Nanobody design against a Chloroflexota zinc finger protein

The surface covered by this nanobody (VHH) spans strands, loops and part of a helix on a YgiT-type zinc finger protein from Chloroflexota, mixing hydrophobic side chains with charged ones. All structures and binding effects described here were computed rather than observed.

Target sequence: MSMCEYCDTNESQVLKRVTVTRQRHGQWYIFEDVPALVCPHCGHRYFDAEVLEAMESRMRDMPADARAVTAYAISLSEKTA

Starting nanobody: QVQLAESGGGLVQPGGSLRLSCSASGGFSFVLEVGWYRQAPGKQRELVASIEMDDSGTTNYADSVKGRFTISRDNVEKRVYLEMNNLKPEDTAVYYCNARALFKRYWGQGTQVTVSS

Predicted structure:
């Protein structure tokens, strides 16, 4: 039975803490230390439904302990003449 | 929802050995830590041993069981074991498996271990 729906490997997924970036309504959010099952063959990340809902909830109602960060939007587009 | 099942308890003579087994619906997917706890009659439930379910596999033991008990996991059989050696009458208790996810803890029904001459 395959553990990975993406690459059909039967290797066991590995529990890791990962950083997840989400964008909602023009705002970027960084979630740190998110538990995920990671396929060791292809790297696909699987998240528990309650974890996904917790991330959505915290984007809707940001916790008081959230830390603001600075990011740069850097274009790689080519200008046309 | 995680449901836990313990097995392997029983009656054993002092100095004997038992191996407890814990399985979970879903095979401990998204479980961060599994622990074995025990509760003797009239006593509070106490941690016996725990194992982190990530790559580190870090284990922790109560002082009273160090060197006699070993916690381990089997990713193929999807079980967590407590190997109990050199059992003593004071190890007599109901042993519970506990699984800790990010927002929830789950408990098994418990398995009785009785150490009696």
């Amino acid at each position: 039975m395959s553990m990975c729906e993406y690459c059909d490997t039967n290797e066991s997924q590995v529990l890791k803490r990962v950083t997840v970036t989400r964008q909602r309504h023009g705002q970027w959010y960084i979630f740190e230390d998110v538990p995920a099952l990671v396929c060791p063959h292809c790297g696909h990340r699987y998240f528990d439904a309650e974890v996904l809902e917790a991330m959505e909830s915290r984007m809707r109602d940001m916790p008081a302990d959230a830390r603001a960060v600075t990011a740069y939007a850097i274009s790689l587009s080519e200008k046309t003449a | 929802q995680v449901q836990l099942a313990e097995s392997g308890g029983g009656l054993v003579q002092p100095g004997g050995s038992l191996r407890l087994s814990c399985s979970a619906s879903g095979g401990f997917s998204f479980v961060l830590e599994v622990g074995w706890y025990r509760q003797a009659p009239g006593k509070q439930r106490e941690l016996v041993a725990s194992i982190e379910m990530d790559d580190s596999g870090t284990t922790n033991y109560a002082d009273s069981v160090k060197g006699r008990f070993t916690i381990s996991r089997d990713n193929v059989e999807k079980r967590v074991y407590l190997e109990m050696n050199n059992l003593k009458p004071e190890d007599t208790a109901v042993y519970y498996c506990n699984a800790r996810a990010l927002f929830k803890r789950y408990w098994g029904q418990g398995t009785q271990v009785t150490v009696s001459s």

Numbering is sequential along each chain. At the start, the binder's F30 lay against target A36, L37, Y46, F47 and D48. Its L32 and L102 met target P35, while F103 and K104 reached the helix at target A54 and E50. Each round mutated the parent sequence, meaning the best design so far, and was compared with it.

The first round tried A101→K in CDR3, where the alanine had no steady target contact. Evaluated for its effect on binding, the mutation was predicted to be favorable and was kept. The lysine formed a salt bridge with target D48, and binder D54 came to rest on target L15. A long, positive side chain probably reached an acid that alanine could not use.

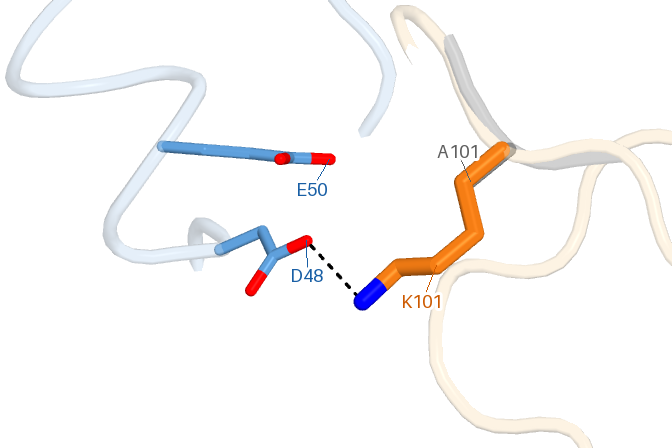
A101→K near target D48 and E50, with the old side chain gray, the new one orange and target residues blue. In every panel, a dashed line is a polar contact in that particular model; the text goes by what most predictions agree on, which may be fewer bonds.

Next came F30→Y/L102→E/F103→V. These residues had touched, respectively, the target's L37 and Y46–D48 patch, P35, and helix residues E50 and A54. With these changes, predicted affinity fell sharply, and no reliable pose emerged. Three hydrophobic contacts had been altered at once, so the cause could not be assigned.

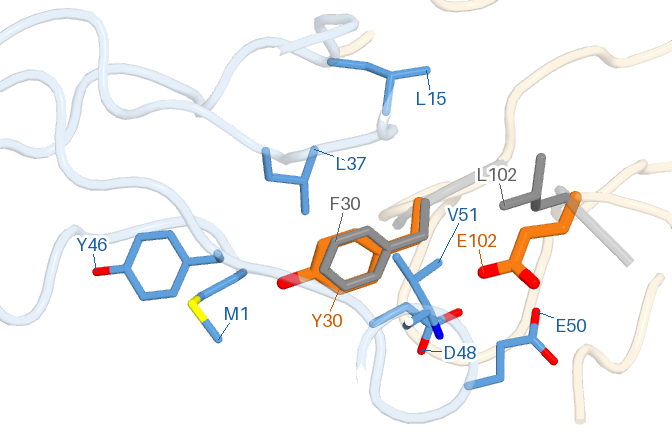
F30→Y and L102→E laid onto the parent's pose, with target L37, Y46, D48, E50 and V51 among the residues drawn.

D54→Y replaced a CDR2 aspartate that touched only target L15. The predicted binding outlook was positive, and the tyrosine was carried forward. It lay across target L15, K16 and R17. A broad ring probably suited this strand because it could cover both the leucine and the hydrocarbon stems of the basic residues.

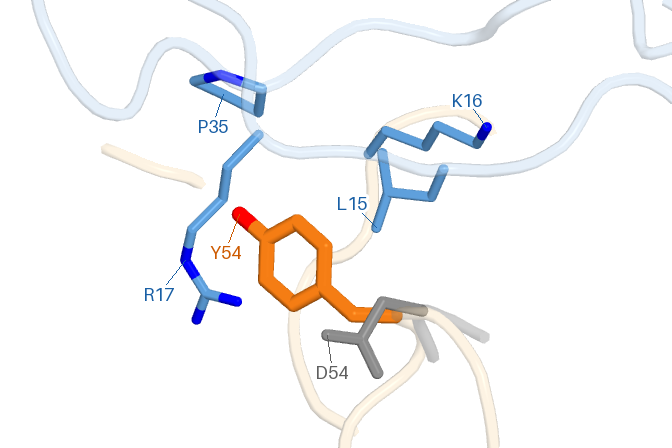
D54→Y beside target L15, K16, R17 and P35.

Y54→R/K104→L/Y106→M changed that tyrosine, a lysine now only grazing target E50, and a residue with no steady contact. Introduced into the parent sequence, the trio produced a large predicted loss in binding, with no dependable pose. Arginine may have been repelled by target K16 and R17, though it was not tested alone.

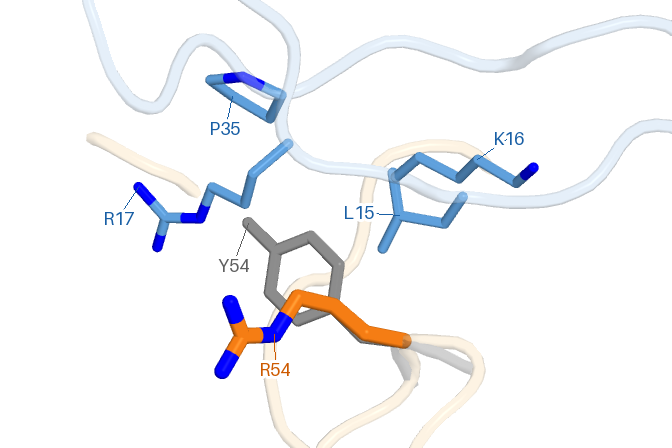
Y54→R with target L15, K16, R17 and P35.

In S29→E/F30→H/Y106→A, the serine had brushed target M1 and L37, the phenylalanine had covered its usual patch, and the tyrosine had no lasting contact. The computed verdict was strongly unfavorable. E29 hydrogen-bonded to target S2 and packed against L37, but H30 no longer reached target Y46, and A106 made no steady contact. The smaller, more polar ring may have cost more than the new bond supplied.

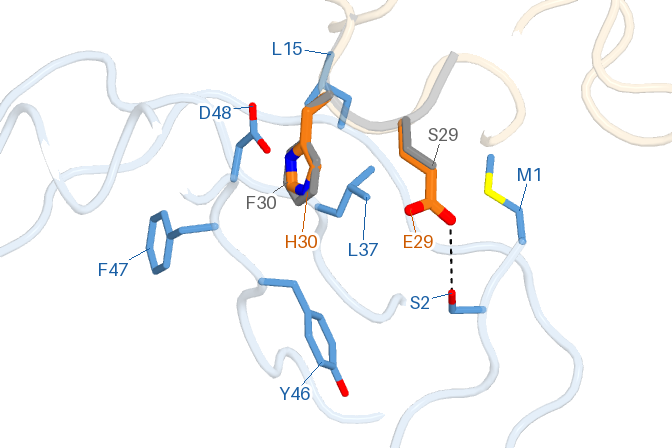
F30→H and S29→E near target M1, S2, L37, Y46, F47 and D48.

S29→G/L102→F/K104→S altered the same serine, the leucine on target P35 and the lysine grazing target E50. Modelled affinity rose, and all three mutations joined the parent sequence. G29 only skimmed target L37, while F102 settled on target V51 and A54. The backbones of binder residues 102, 103 and 104 all hydrogen-bonded to target E50, as did the serine side chain.

Elsewhere, binder E52 gained a salt bridge with target R17, and binder Y54 reached target P35. CDR3 seemed to fit the helix more closely, although no single mutation could take the credit.

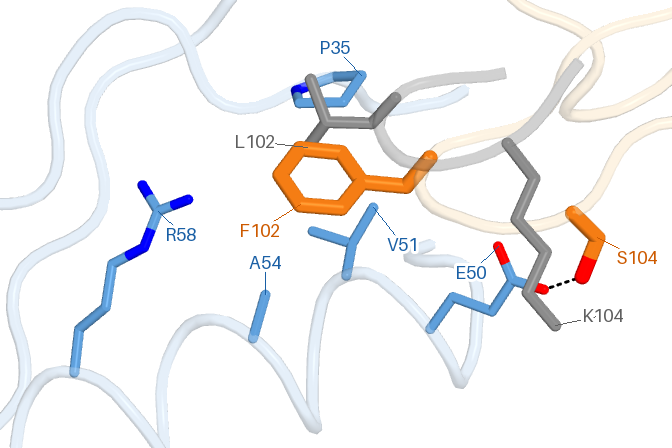
L102→F and K104→S with target P35, E50, V51, A54 and R58.

F103→L exchanged a ring that touched target E50 and A54, at a position whose backbone bonded to E50. The outlook for binding was predicted to be neutral, so the parent stayed. Leucine kept both interactions with E50 but lost target A54, and binder S104 lost its backbone bond. Those two contacts were apparently dispensable here.

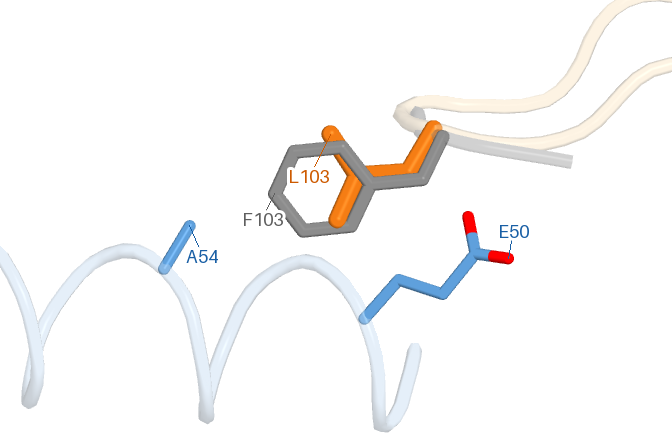
F103→L beside target E50 and A54.

S56→T added a methyl group to a CDR2 residue with no steady target contact. It produced no net change in predicted binding and was not retained. Threonine also stayed clear of the target. Binder D55 gained packing on target V14 and a backbone bond with L15, and binder K101 touched target E50, without evident benefit.

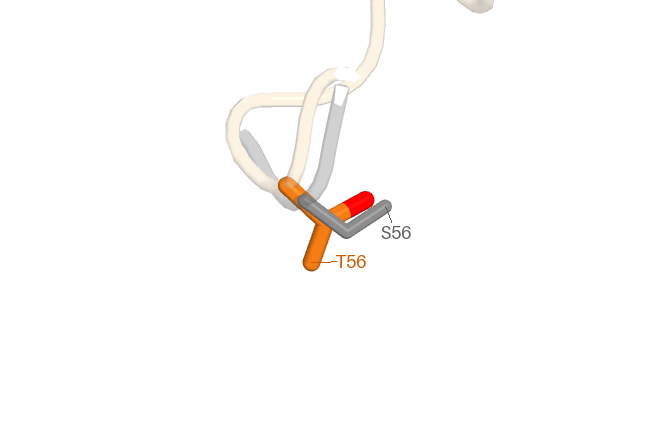
S56→T, with no target residue close enough to draw.

L32→T changed the CDR1 leucine that by now spanned target L15 and P35. The prediction was highly unfavorable. Threonine kept L15 but lost P35, and binder F102 and S104 lost their backbone bonds to target E50. Leucine's reach and shape probably helped seat the binder, including the neighboring CDR3 loop.

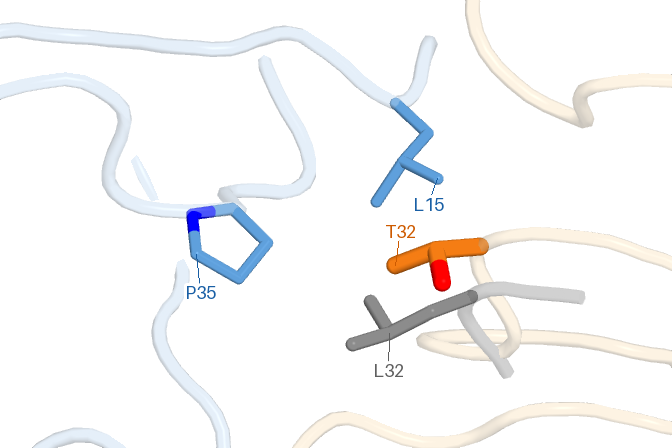
L32→T with target L15 and P35.

T58→G removed the side chain from another CDR2 position lacking steady contact. Predicted affinity held level, and the parent was unchanged. Glycine made no steady contact either. Binder D55 again engaged target V14 and L15, while the bridge from binder E52 to target R17 disappeared, suggesting that it was not essential.

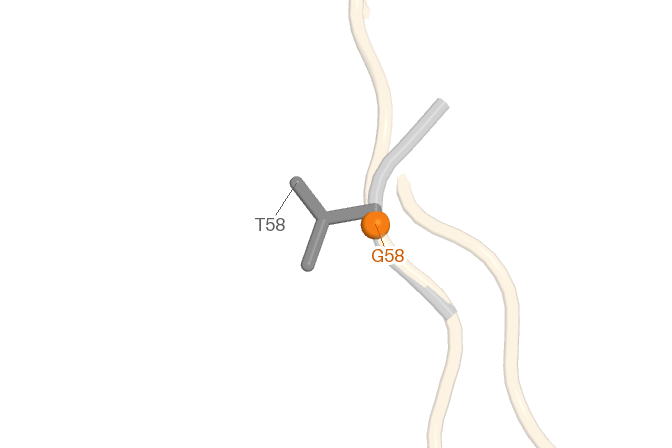
T58→G, with no target residue near enough to be shown.

L32→I/Y54→W/D55→I involved the leucine on target L15 and P35, the tyrosine on target L15–R17 and P35, and an aspartate brushing target V14–K16. The computed outlook was strongly negative. W54 kept the tyrosine's partners and I55 packed against target V14, but I32 lost P35. Binder F102 also left target V51 and A54, and the bridge to target R17 broke. The lost proline contact echoed L32→T, making position 32 a plausible but unproven cause.

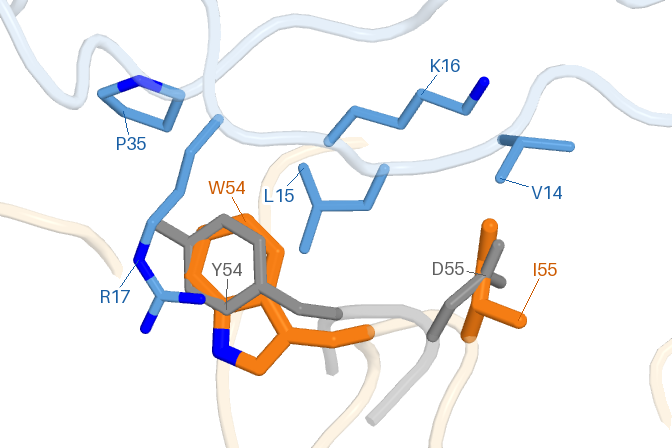
Y54→W and D55→I along target V14, L15, K16, R17 and P35.

S56→T/T58→G/F103→L combined earlier mutations at two sites without steady contacts and at the ring on target E50 and A54. Together they left expected binding about the same and were not adopted. L103 again held E50 but not A54. Binder D55 engaged target V14 and L15 and formed a salt bridge with K16, while binder E52 lost target R17. Three neutral changes had not added up to a gain.

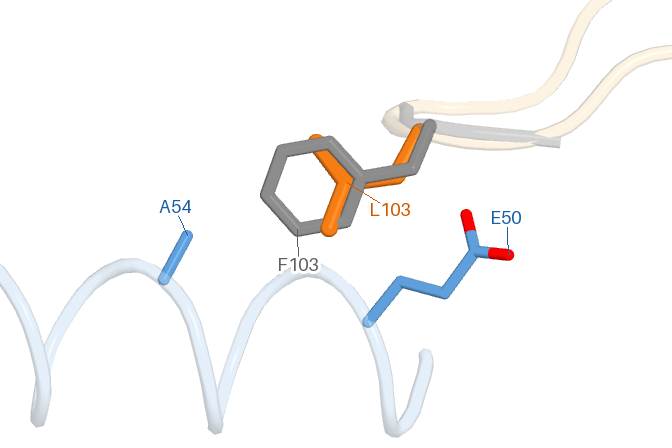
F103→L, from the combined variant, near target E50 and A54.

F30→D put an acid in place of the ring covering target L37, Y46, F47 and D48. The modelled effect was very unfavorable, and the binder could not be placed with confidence. Aspartate probably gave up hydrophobic packing while bringing negative charge close to target D48. This single mutation was the clearest evidence for phenylalanine here.

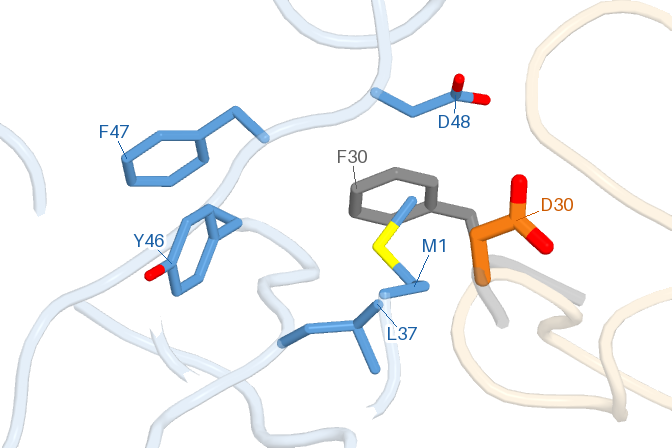
F30→D laid onto the parent's pose, with target M1, L37, Y46, F47 and D48.

F102→Q replaced the ring on target V51 and A54, at a position also backbone-bonded to target E50. Predicted affinity fell. Glutamine kept the backbone bond but turned toward target P35 and hydrogen-bonded to R17. Binder F103 picked up target V51, while E52 lost its salt bridge and Y54 lost target K16 and P35. A polar contact seemed a poor trade for a ring against the helix.

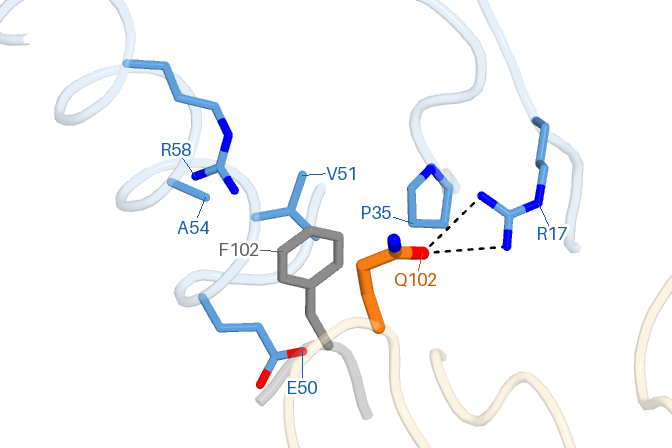
F102→Q among target R17, P35, E50, V51, A54 and R58.

E52→Y/K101→R/F103→H changed the salt-bridge partners of target R17 and D48, along with the ring on target E50 and A54. The binding forecast was much poorer, and the pose was too uncertain to interpret. Arginine preserved the positive charge, but with two other changes present, its own effect remained unknown.

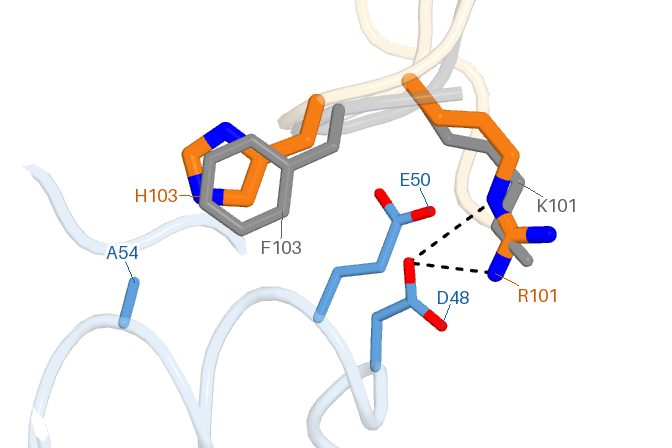
F103→H and K101→R with target D48, E50 and A54.

L32→I/M53→I/F102→H altered the leucine on target L15 and P35, a methionine grazing target L15, and the ring on target V51 and A54. In the parent sequence, the set caused a large computed loss in binding. Neither isoleucine made steady contact, and H102 touched only target P35. Binder E52 lost its bridge, Y54 lost P35, and S104 lost its backbone bond. Disturbing two hydrophobic anchors together probably loosened the interface.

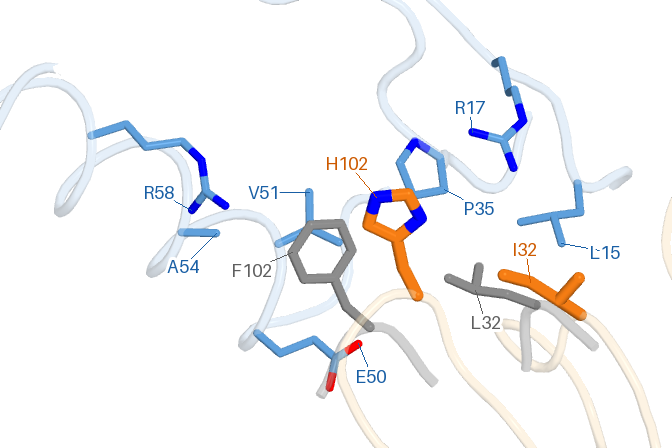
F102→H and L32→I with target L15, R17, P35, V51 and A54 among the residues drawn.

S104→T modified the serine that bonded to target E50 through both backbone and side chain. The prediction was neutral, and serine stayed. Threonine kept the side-chain bond but lost the backbone one, while binder K101 gained packing on E50. A small residue bearing a hydroxyl appeared to suffice.

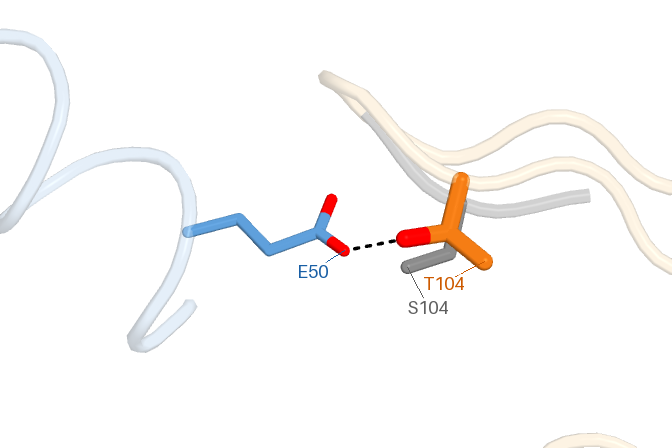
S104→T beside target E50.

V31→Y/L32→I/Y54→I changed a valine skimming target L15, the leucine on target L15 and P35, and the tyrosine on target L15–R17 and P35. Modelled affinity dropped steeply. Y31 still only skimmed L15, and both isoleucines lost P35. The bridge to target R17 and binder F102's backbone bond also vanished. Uncovering the proline was a possible cause, though the mutations were not separated.

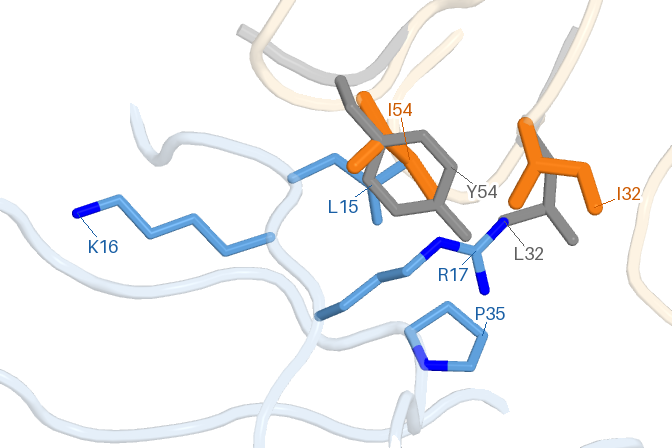
Y54→I and L32→I with target L15, K16, R17 and P35.

The best design overall was the parent established in round six, carrying S29→G/D54→Y/A101→K/L102→F/K104→S. It was predicted to bind far better than the starting nanobody, with moderate confidence in the modelled interface.

Final nanobody: QVQLAESGGGLVQPGGSLRLSCSASGGFGFVLEVGWYRQAPGKQRELVASIEMYDSGTTNYADSVKGRFTISRDNVEKRVYLEMNNLKPEDTAVYYCNARKFFSRYWGQGTQVTVSS

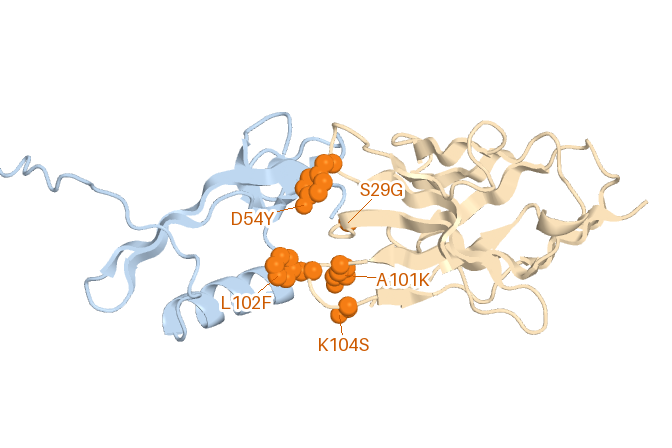
The whole final complex, with the target pale blue, the binder pale orange and side chains that differ from the start as orange spheres.

For this target, the predictions favor hydrophobic anchors supported by well-placed polar contacts. They favor phenylalanine at binder position 30 for the target's L37 and Y46–D48 patch, leucine at 32 across target L15 and P35, tyrosine at 54 along target L15–R17, and phenylalanine at 102 on target V51 and A54. On the acidic side, they favor lysine at binder 101 for target D48, with the backbone of 102–104 and a serine or threonine at 104 gathered around target E50. Binder 103 accepted leucine as well as phenylalanine, 56 and 58 tolerated the changes tried, and E52's bridge to target R17 looked optional.

The predictions argue against aspartate at binder 30, glutamine at 102 and threonine at 32. Isoleucine at 32, which like threonine branches close to the backbone, lost target P35 every time, though it was only tried in combinations. Extra polar contacts did not make up for a lost hydrophobic anchor in these models.